Target, a LuxR C-terminal-related transcriptional regulator from Atopobiaceae (possibly one domain of it): MTLPGASRRAWGGEDGAAFGGGLPRPSGSSREEALDTYIEKLGLTAREAEVCGLLLSTDLGVQEIADEIFISRRVAQRHIAAIYEKAEVTTRLGLYRDFVAWFDEGAN
Starting design, a nanobody numbered sequentially from its first residue: EVQLQASGGGLVQAGGSLRLSCAASRSSGRIIYTGWYRQAPGKQRELVASIIRNGATDYPDSVKGRFAISRDNAENTVYLQMNSLKPEDTAVYYCNTLDSRGKRFWGQGTQVTVSS

In silico complex, binder last:
């Protein structure tokens, strides 16, 4: 199965009866692939993806993330705010829950 | 443990070019982010290029248009093409990866020296 052209239709698409629906969601995606596709879904920049990966996979606070990637706390907060805006969430727990929902959809 | 091997450094005249490479000797996770950083003596380490799996890149203004990062997914290798080098680019260059499990790995540095 390939998705060239980036056209995504959930399994609830209107592709007709021959197959019984749209393309499968990325079912069977590992957690590894889920993070990668989540980053793509949100349209993150490379820096935002770096920060997002740390937010979702570590317990580092904002200052620790800033130190880890050699930027100021203020710049780190700007990246985090941009991530939250793109994910339509307001908290780190919200981001995590949104990712878990994405992962569960891929596993289903 | 994943080990990153950074290579391609050396001495070059101003205006010259170098190509750095960063290869994982073993990978236990899907790499989602790779960055090249540099550190000159007495200065803080700074990003000079980064790339994610979908091809998106970031560069600071100081190198934009002169440096280009690229990735060969089949080889798990990331390259940094550095053109129009200036003495101010003299530093130890480090590569860094973040995998899909949130693990970060740093390569050993490779010295780049740009003489006038």
């Amino acid at each position: 199965m390939t998705l060239p052209g980036a056209s995504r239709r959930a399994w609830g698409g209107e592709d007709g009866a021959a197959f019984g629906g749209g393309l499968p969601r990325p079912s069977g995606s590992s957690r590894e692939e889920a993070l990668d596709t989540y980053i793509e879904k949100l349209g993150l920049t490379a820096r935002e993806a770096e920060v997002c990966g740390l937010l979702l996979s570590t317990d580092l606070g904002v200052q620790e993330i800033a130190d880890e990637i050699f930027i100021s706390r203020r710049v780190a907060q700007r990246h985090i705010a941009a991530i939250y805006e793109k994910a339509e969430v307001t908290t780190r727990l919200g981001l995590y829950r949104d990712f878990v929902a994405w992962f569960d959809e891929g596993a289903n | 443990e994943v080990q990153l091997q950074a290579s391609g450094g050396g001495l070059v005249q101003a205006g010259g070019s170098l190509r750095l490479s960063c290869a994982a000797s073993r990978s236990s996770g899907r790499i989602i982010y790779t960055g090249w950083y540099r550190q000159a003596p007495g200065k803080q380490r700074e990003l000079v290029a980064s790339i994610i799996r979908n091809g998106a890149t970031d560069y600071p203004d100081s190198v934009k248009g002169r440096f280009a990062i690229s990735r060969d997914n089949a080889e798990n290798t990331v390259y940094l093409q550095m053109n129009s080098l200036k003495p101010e680019d003299t530093a130890v260059y480090y590569c860094n990866t973040l995998d899909s499990r949130g693990k970060r790995f740093w390569g050993q540095g490779t010295q780049v020296t740009v003489s006038s």

Every structure and every outcome below is a model's computed opinion of the interface, not a laboratory measurement.

In the first round, Ile51 to Tyr was predicted to disfavor complex formation strongly, so the starting design remained the parent. Ile51 sits in CDR2 and made only slight contact with the target's Ala46. With Tyr there, the model settled on no reliable pose, leaving no new contacts to read. A plausible reason is size: a bulky aromatic ring may not fit where a medium aliphatic side chain did.

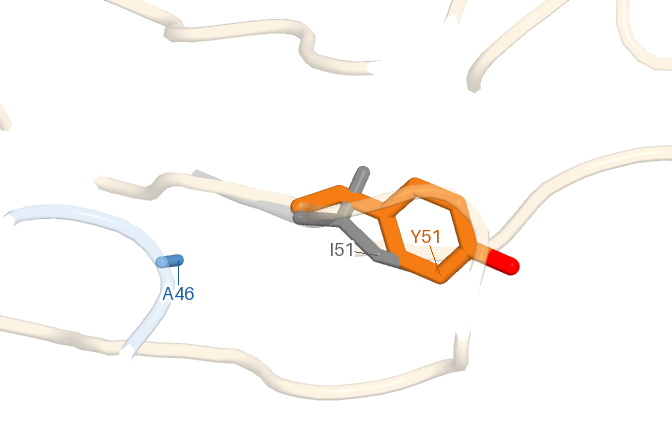
Binder Ile51 to Tyr near target Ala46, with the old side chain in gray, the new one in orange and the target in blue. Each close-up shows one of several predicted models, with close polar atoms joined by dashes; the description keeps to bonds found in a majority of the models.

The second round combined four mutations: Ser50 to Asn and Arg53 to Tyr in CDR2, and Asn96 to Gly and Arg104 to Pro in CDR3. It would seem that together they left predicted affinity for the target far lower, and the parent was kept. In the parent, Arg53 formed a salt bridge with the target's Asp36, and Arg104 formed salt bridges with its Glu50 and Glu68. Ser50 and Asn96 only grazed Ala46 and Glu50. The variant had no dependable pose. Losing two positive charges that faced acidic residues may have contributed, but the round cannot separate the four changes.

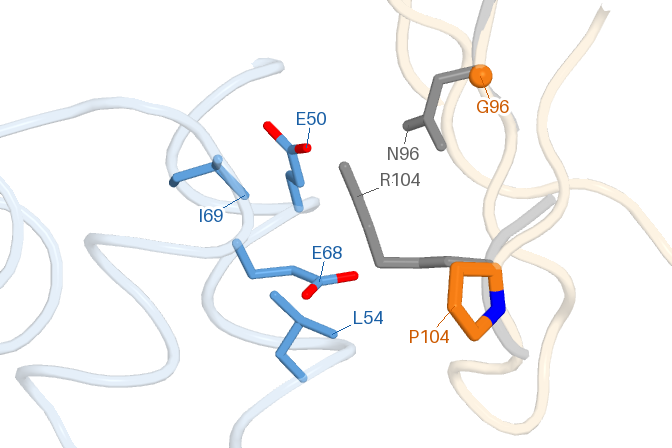
Binder Arg104 to Pro and Asn96 to Gly, laid onto the parent's pose, near target Glu50, Leu54, Glu68 and Ile69.

When Tyr33 to Phe, Asp58 to Glu, Ser100 to Tyr and Arg101 to Asn were introduced together in round three, the modelled complex with the target was weaker, and the parent stood. Phe33, in CDR1, still packed against the target's Ala46 and Glu50 but lost the hydrogen bond to Glu50. In CDR2, Glu58 kept its hydrogen bonds to the backbone of Ala46 and Arg47 but no longer packed on Ala46. In CDR3, Tyr100 gained contacts with Leu35 and Asp36, including a hydrogen bond to Asp36, while residue 101 stayed peripheral. The missing hydroxyl at position 33 may have outweighed those gains, though no single change was isolated.

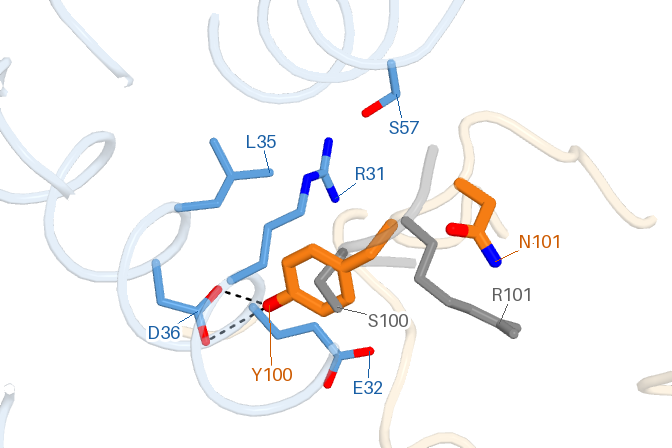
Binder Ser100 to Tyr and Arg101 to Asn near target Arg31, Glu32, Leu35, Asp36 and Ser57.

Consider Ile52 to Phe, the single mutation of round four, which was predicted to worsen binding severely; the parent did not change. Ile52, in CDR2, packed on the target's Ala46 and Ala49. With Phe, no trustworthy pose emerged. Two alanines suggest a close-fitting surface, where a larger, flat ring may be hard to accommodate.

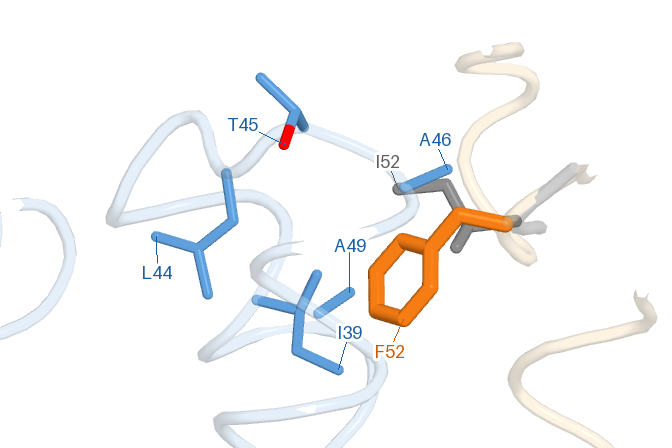
Binder Ile52 to Phe, laid onto the parent's pose, near target Ile39, Leu44, Thr45, Ala46 and Ala49.

Round five brought Ile52 to Asp, Arg53 to Thr, Leu98 to Ile and Ser100 to Arg, a set predicted to disfavor complex formation strongly, so the parent held. Ile52 had packed on Ala46 and Ala49, Arg53 had paired with Asp36, Leu98 in CDR3 had packed on Glu50, Gly53 and Leu54, and Ser100 had touched Glu32. None of these contacts could be traced in the variant, whose pose was unsettled. Placing a charged Asp against the two alanines is one likely problem, but the blame cannot be divided.

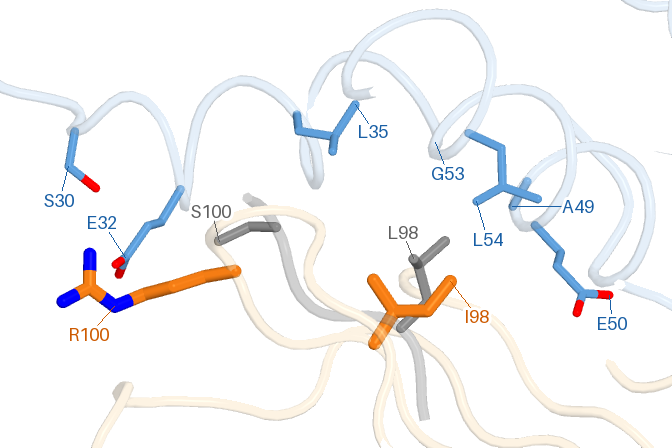
Binder Ser100 to Arg and Leu98 to Ile, laid onto the parent's pose, near target Ser30, Glu32, Leu35, Ala49, Glu50, Gly53 and Leu54.

It would seem that Tyr33 to Trp, tested alone in round six, left predicted affinity for the target higher, and this variant became the new parent. Tyr33 had packed on the target's Ala46 and Glu50 and hydrogen-bonded to Glu50. Trp33 still packed on Glu50, but its side chain now hydrogen-bonded to the backbone of Ala46. Trp offers a larger aromatic surface while keeping a polar group, which may explain the gain.

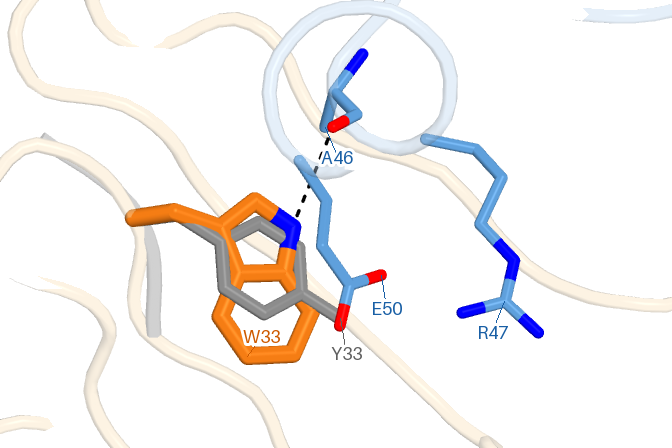
Binder Tyr33 to Trp near target Ala46, Arg47 and Glu50.

When Arg30 to His, Trp33 to Arg and Ser100 to Lys were introduced together in round seven, the modelled complex with the target was far weaker, and the parent remained. Arg30, in CDR1, had packed on Glu32, Glu33 and Asp36 and formed salt bridges with the last two. Trp33 had held the Ala46 backbone, and Ser100 had packed on Glu32 while its own backbone bonded to Ser57. The variant gave no steady pose. Loss of the aromatic surface at position 33 is a reasonable suspect, not a proven one.

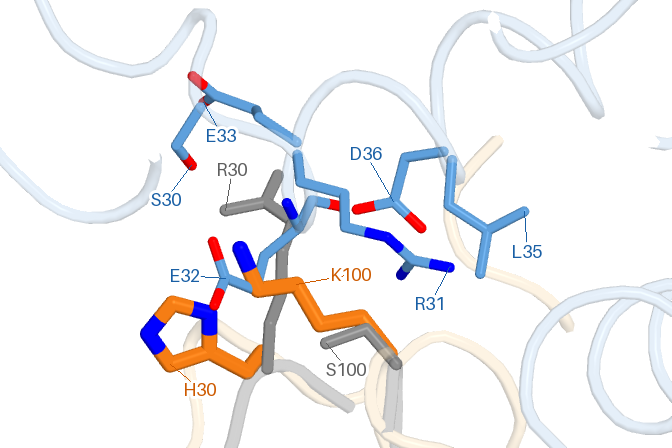
Binder Ser100 to Lys and Arg30 to His, laid onto the parent's pose, near target Ser30, Arg31, Glu32, Glu33, Leu35 and Asp36.

Consider Ser100 to Lys by itself, in round eight, which was predicted to worsen binding; the parent was retained. Lys100 actually gained contacts: packing on Glu33, a hydrogen bond to that residue's backbone and a salt bridge with Asp36. Yet Arg30 lost its packing on Glu32, Glu33 and Asp36. The two positive side chains may have competed for the same acidic patch.

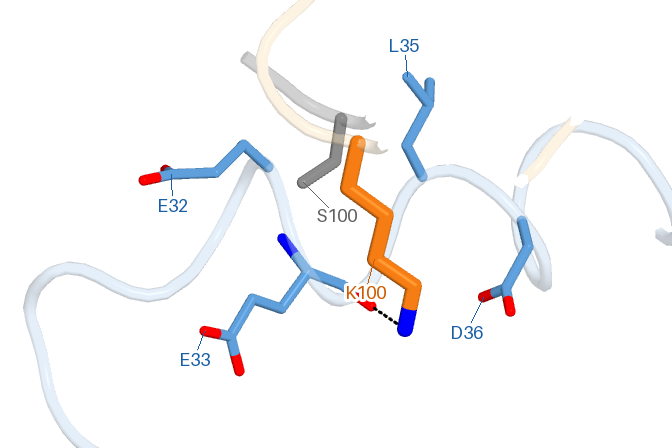
Binder Ser100 to Lys near target Glu32, Glu33, Leu35 and Asp36.

In round nine, Ile32 to His was predicted to disfavor complex formation strongly, and the parent stayed in place. Ile32, in CDR1, had packed on the target's Leu35; His32 packed on Ile39 instead, and Arg30 lost its packing on Asp36. A polar ring is probably a poorer partner than an aliphatic chain for this greasy pair.

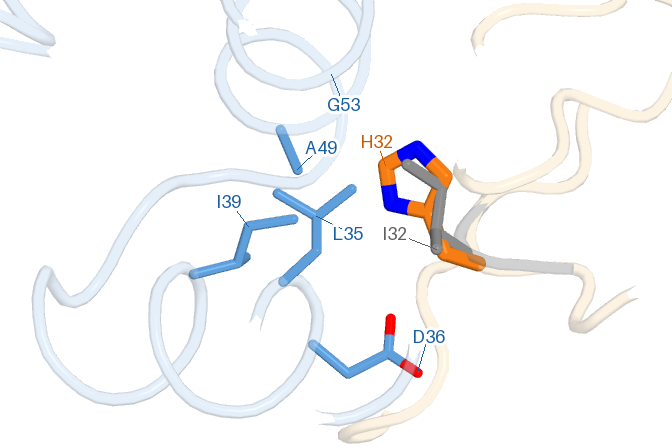
Binder Ile32 to His near target Leu35, Asp36, Ile39, Ala49 and Gly53.

It would seem that Ser50 to Thr, round ten's only mutation, left predicted affinity for the target far lower, so the parent was unchanged. Ser50, in CDR2, had only light contact with Ala46 and Arg47, and the variant had no convincing pose. Thr is just one methyl group larger, so space here may be tight, though such slight contacts hardly account for so large a drop.

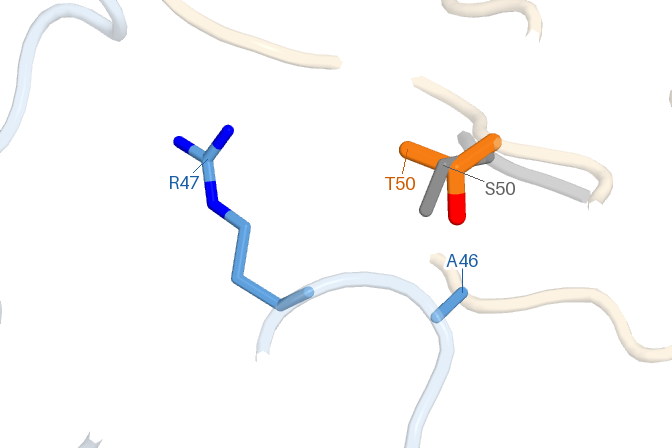
Binder Ser50 to Thr near target Ala46 and Arg47.

When Ser28 to Asn, Gly29 to Thr, Ala56 to Thr and Arg101 to Ser were introduced together in round eleven, the modelled complex with the target was tighter, and all four were carried into a new parent. Asn28, like Ser28, made no lasting contact. Thr29 brushed Ala18, Thr56 added a light touch on Leu44 to the one on Ala46, and Ser101 kept only a faint contact with Ser57. The binder's pose also shifted. These contacts are too minor to explain the improvement, and no one mutation can claim it.

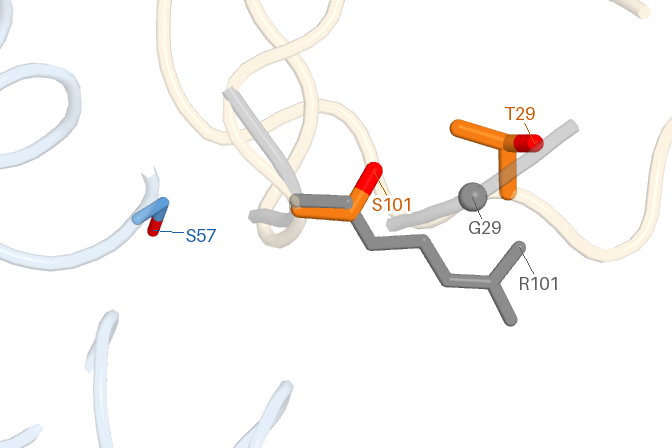
Binder Arg101 to Ser and Gly29 to Thr near target Ser57, with the old binder laid onto the new pose.

Consider Arg53 to Leu, made in round twelve, which was predicted to worsen binding; the parent was not replaced. In the shifted pose, Arg53 packed on the target's Gly20 and Asp36 and formed a salt bridge with Asp36. Leu53 kept the packing but lost the salt bridge. A nonpolar side chain cannot satisfy the acid, which probably explains the loss.

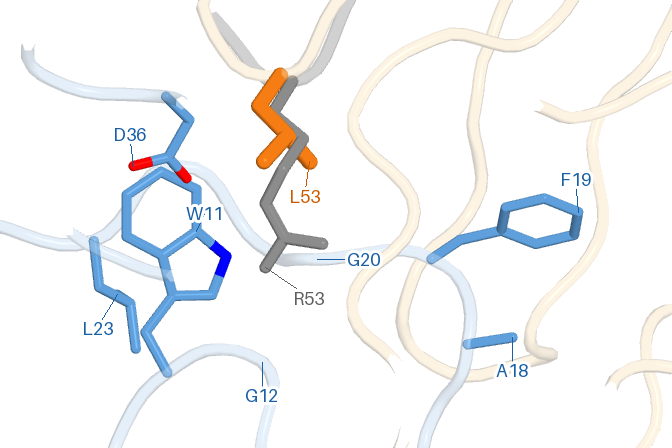
Binder Arg53 to Leu near target Trp11, Gly12, Ala18, Phe19, Gly20, Leu23 and Asp36.

Round thirteen changed the same residue, and Arg53 to Ser was predicted to leave complex formation about as favorable as before, so the parent was kept. Ser53 replaced the salt bridge with a hydrogen bond to Asp36 and added another to the backbone of Gly20. Elsewhere, a backbone hydrogen bond appeared between the binder's Ile31 and Gly20, while Gln44 lost its packing on Phe70. A small polar group seemingly made up for the lost charge.

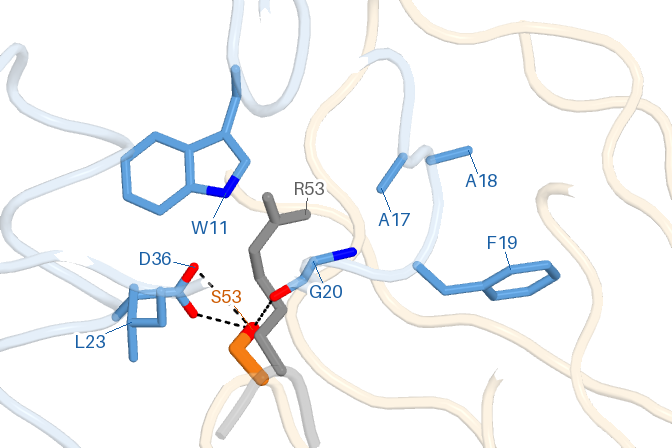
Binder Arg53 to Ser near target Trp11, Ala17, Ala18, Phe19, Gly20, Leu23 and Asp36.

It would seem that Thr57 to Asn, Asp58 to Thr and Ser101 to Thr, combined in round fourteen, left predicted affinity for the target far lower, and the parent carried on. In this parent all three residues had only light contacts: Thr57 with Ala46, Asp58 with Thr45, Ala46 and Arg47, and Ser101 with Ser57. The variant had no firm pose. Losing the negative charge near Arg47 may have mattered, but the contacts do not settle it.

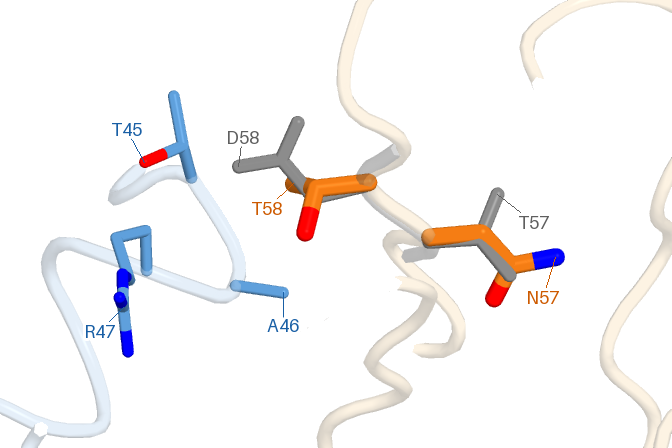
Binder Asp58 to Thr and Thr57 to Asn, laid onto the parent's pose, near target Thr45, Ala46 and Arg47.

When Ile32 to Leu, Arg53 to Ser and Ser100 to Tyr were introduced together in round fifteen, the modelled complex with the target was tighter, and the triple variant became the parent. Leu32 spread light contacts over Leu35, Asp36, Ile39, Ala49 and Gly53. Ser53 hydrogen-bonded to Asp36. Tyr100 packed on Glu32, Leu35 and Asp36, hydrogen-bonded to Asp36, and kept backbone hydrogen bonds to Arg31 and Ser57. Arg30 gained a salt bridge with Glu32, although Tyr37 lost its hydrogen bond to Glu50 and Leu98 its packing on Gly53. Since Arg53 to Ser alone had changed little, the gain probably came from the other two mutations or from the combination; Tyr100's wider contacts are a likely part of it.

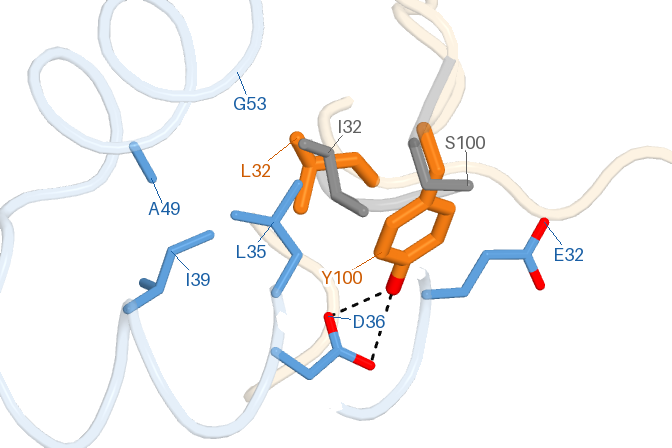
Binder Ser100 to Tyr and Ile32 to Leu near target Glu32, Leu35, Asp36, Ile39, Ala49 and Gly53.

Consider Ser50 to Asp, Ser53 to Asp and Tyr100 to Asn, the set from round sixteen, which was predicted to worsen binding severely; the parent was left as it was. Ser50 had grazed Ala46, Ser53 had hydrogen-bonded to Asp36, and Tyr100 had made its broad contacts with Glu32, Leu35 and Asp36. No stable pose replaced them. An Asp at position 53 would face the target's own Asp36, and repulsion between like charges may have contributed to the joint failure.

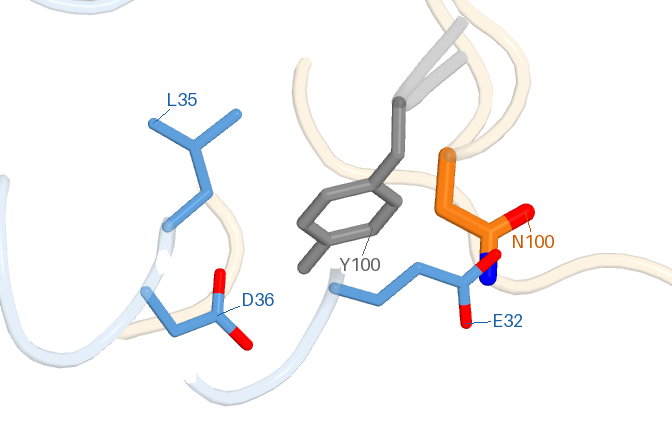
Binder Tyr100 to Asn, laid onto the parent's pose, near target Glu32, Leu35 and Asp36.

In round seventeen, Thr56 to Arg, Leu98 to Met, Tyr100 to Leu and Arg104 to Gly were together predicted to disfavor complex formation strongly, and the parent was kept. Thr56 had touched Leu44 and Ala46 lightly, Leu98 had packed on Glu50 and Leu54, Tyr100 had bonded to Asp36, and Arg104 had bridged Glu50 and Glu68. The variant's pose was not credible. Removing Arg104's charge from between two acids is a likely contributor, but the effects cannot be separated.

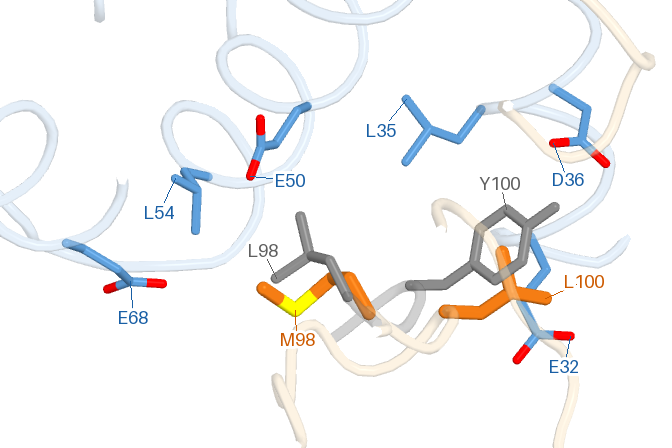
Binder Tyr100 to Leu and Leu98 to Met, laid onto the parent's pose, near target Glu32, Leu35, Asp36, Glu50, Leu54 and Glu68.

That was the last round, and the parent from round fifteen finished as the best design, predicted to bind far better than the starting one.

Final design: EVQLQASGGGLVQAGGSLRLSCAASRSNTRILWTGWYRQAPGKQRELVASIISNGTTDYPDSVKGRFAISRDNAENTVYLQMNSLKPEDTAVYYCNTLDYSGKRFWGQGTQVTVSS

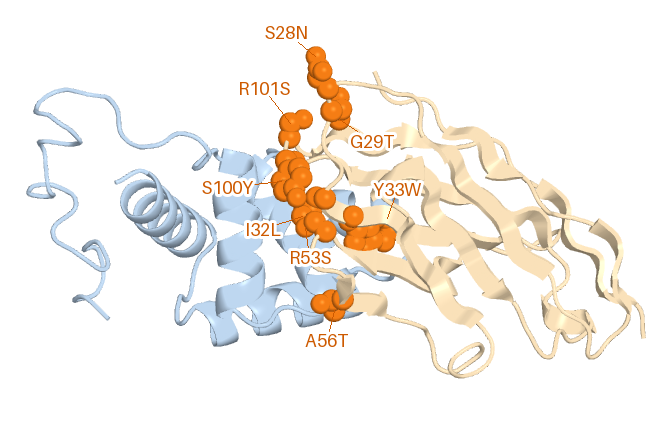
The whole final complex, with the target in pale blue, the binder in pale orange and the side chains that differ from the start as orange spheres.

For this target, the predictions favor a binder that meets acidic residues with charge or hydrogen bonds and fits closely over the alanines. Arg30 answers Glu32 and Asp36, and Arg104 answers Glu50 and Glu68; both were replaced only within failing groups, so their individual weight is inferred. Position 33 favors Trp, a large aromatic that can also hydrogen-bond. Position 32 favors an aliphatic side chain, Ile or Leu, over His. Position 52 favors Ile against Ala46 and Ala49, with Phe strongly disfavored. Positions 50 and 51 appear equally unforgiving: even Thr for Ser50, or Tyr for Ile51, was costly.

At position 53, Arg and Ser looked interchangeable when tested alone, while Leu was worse, so the side chain should be able to engage Asp36. At position 100, Tyr belonged to one successful group and one unsuccessful one, so its benefit may depend on its companions; Lys alone was unfavorable. Leu98 packs on Glu50 and Leu54, and framework residues Tyr37, Gln44, Arg45 and Trp106 cover Phe70. Leu98 was changed only in failing groups and those framework residues never, so keeping them is the cautious choice. What the predictions most clearly advise against is bulk at positions 51 and 52, an extra positive charge at position 100 beside Arg30, and a purely nonpolar side chain facing Asp36 from position 53.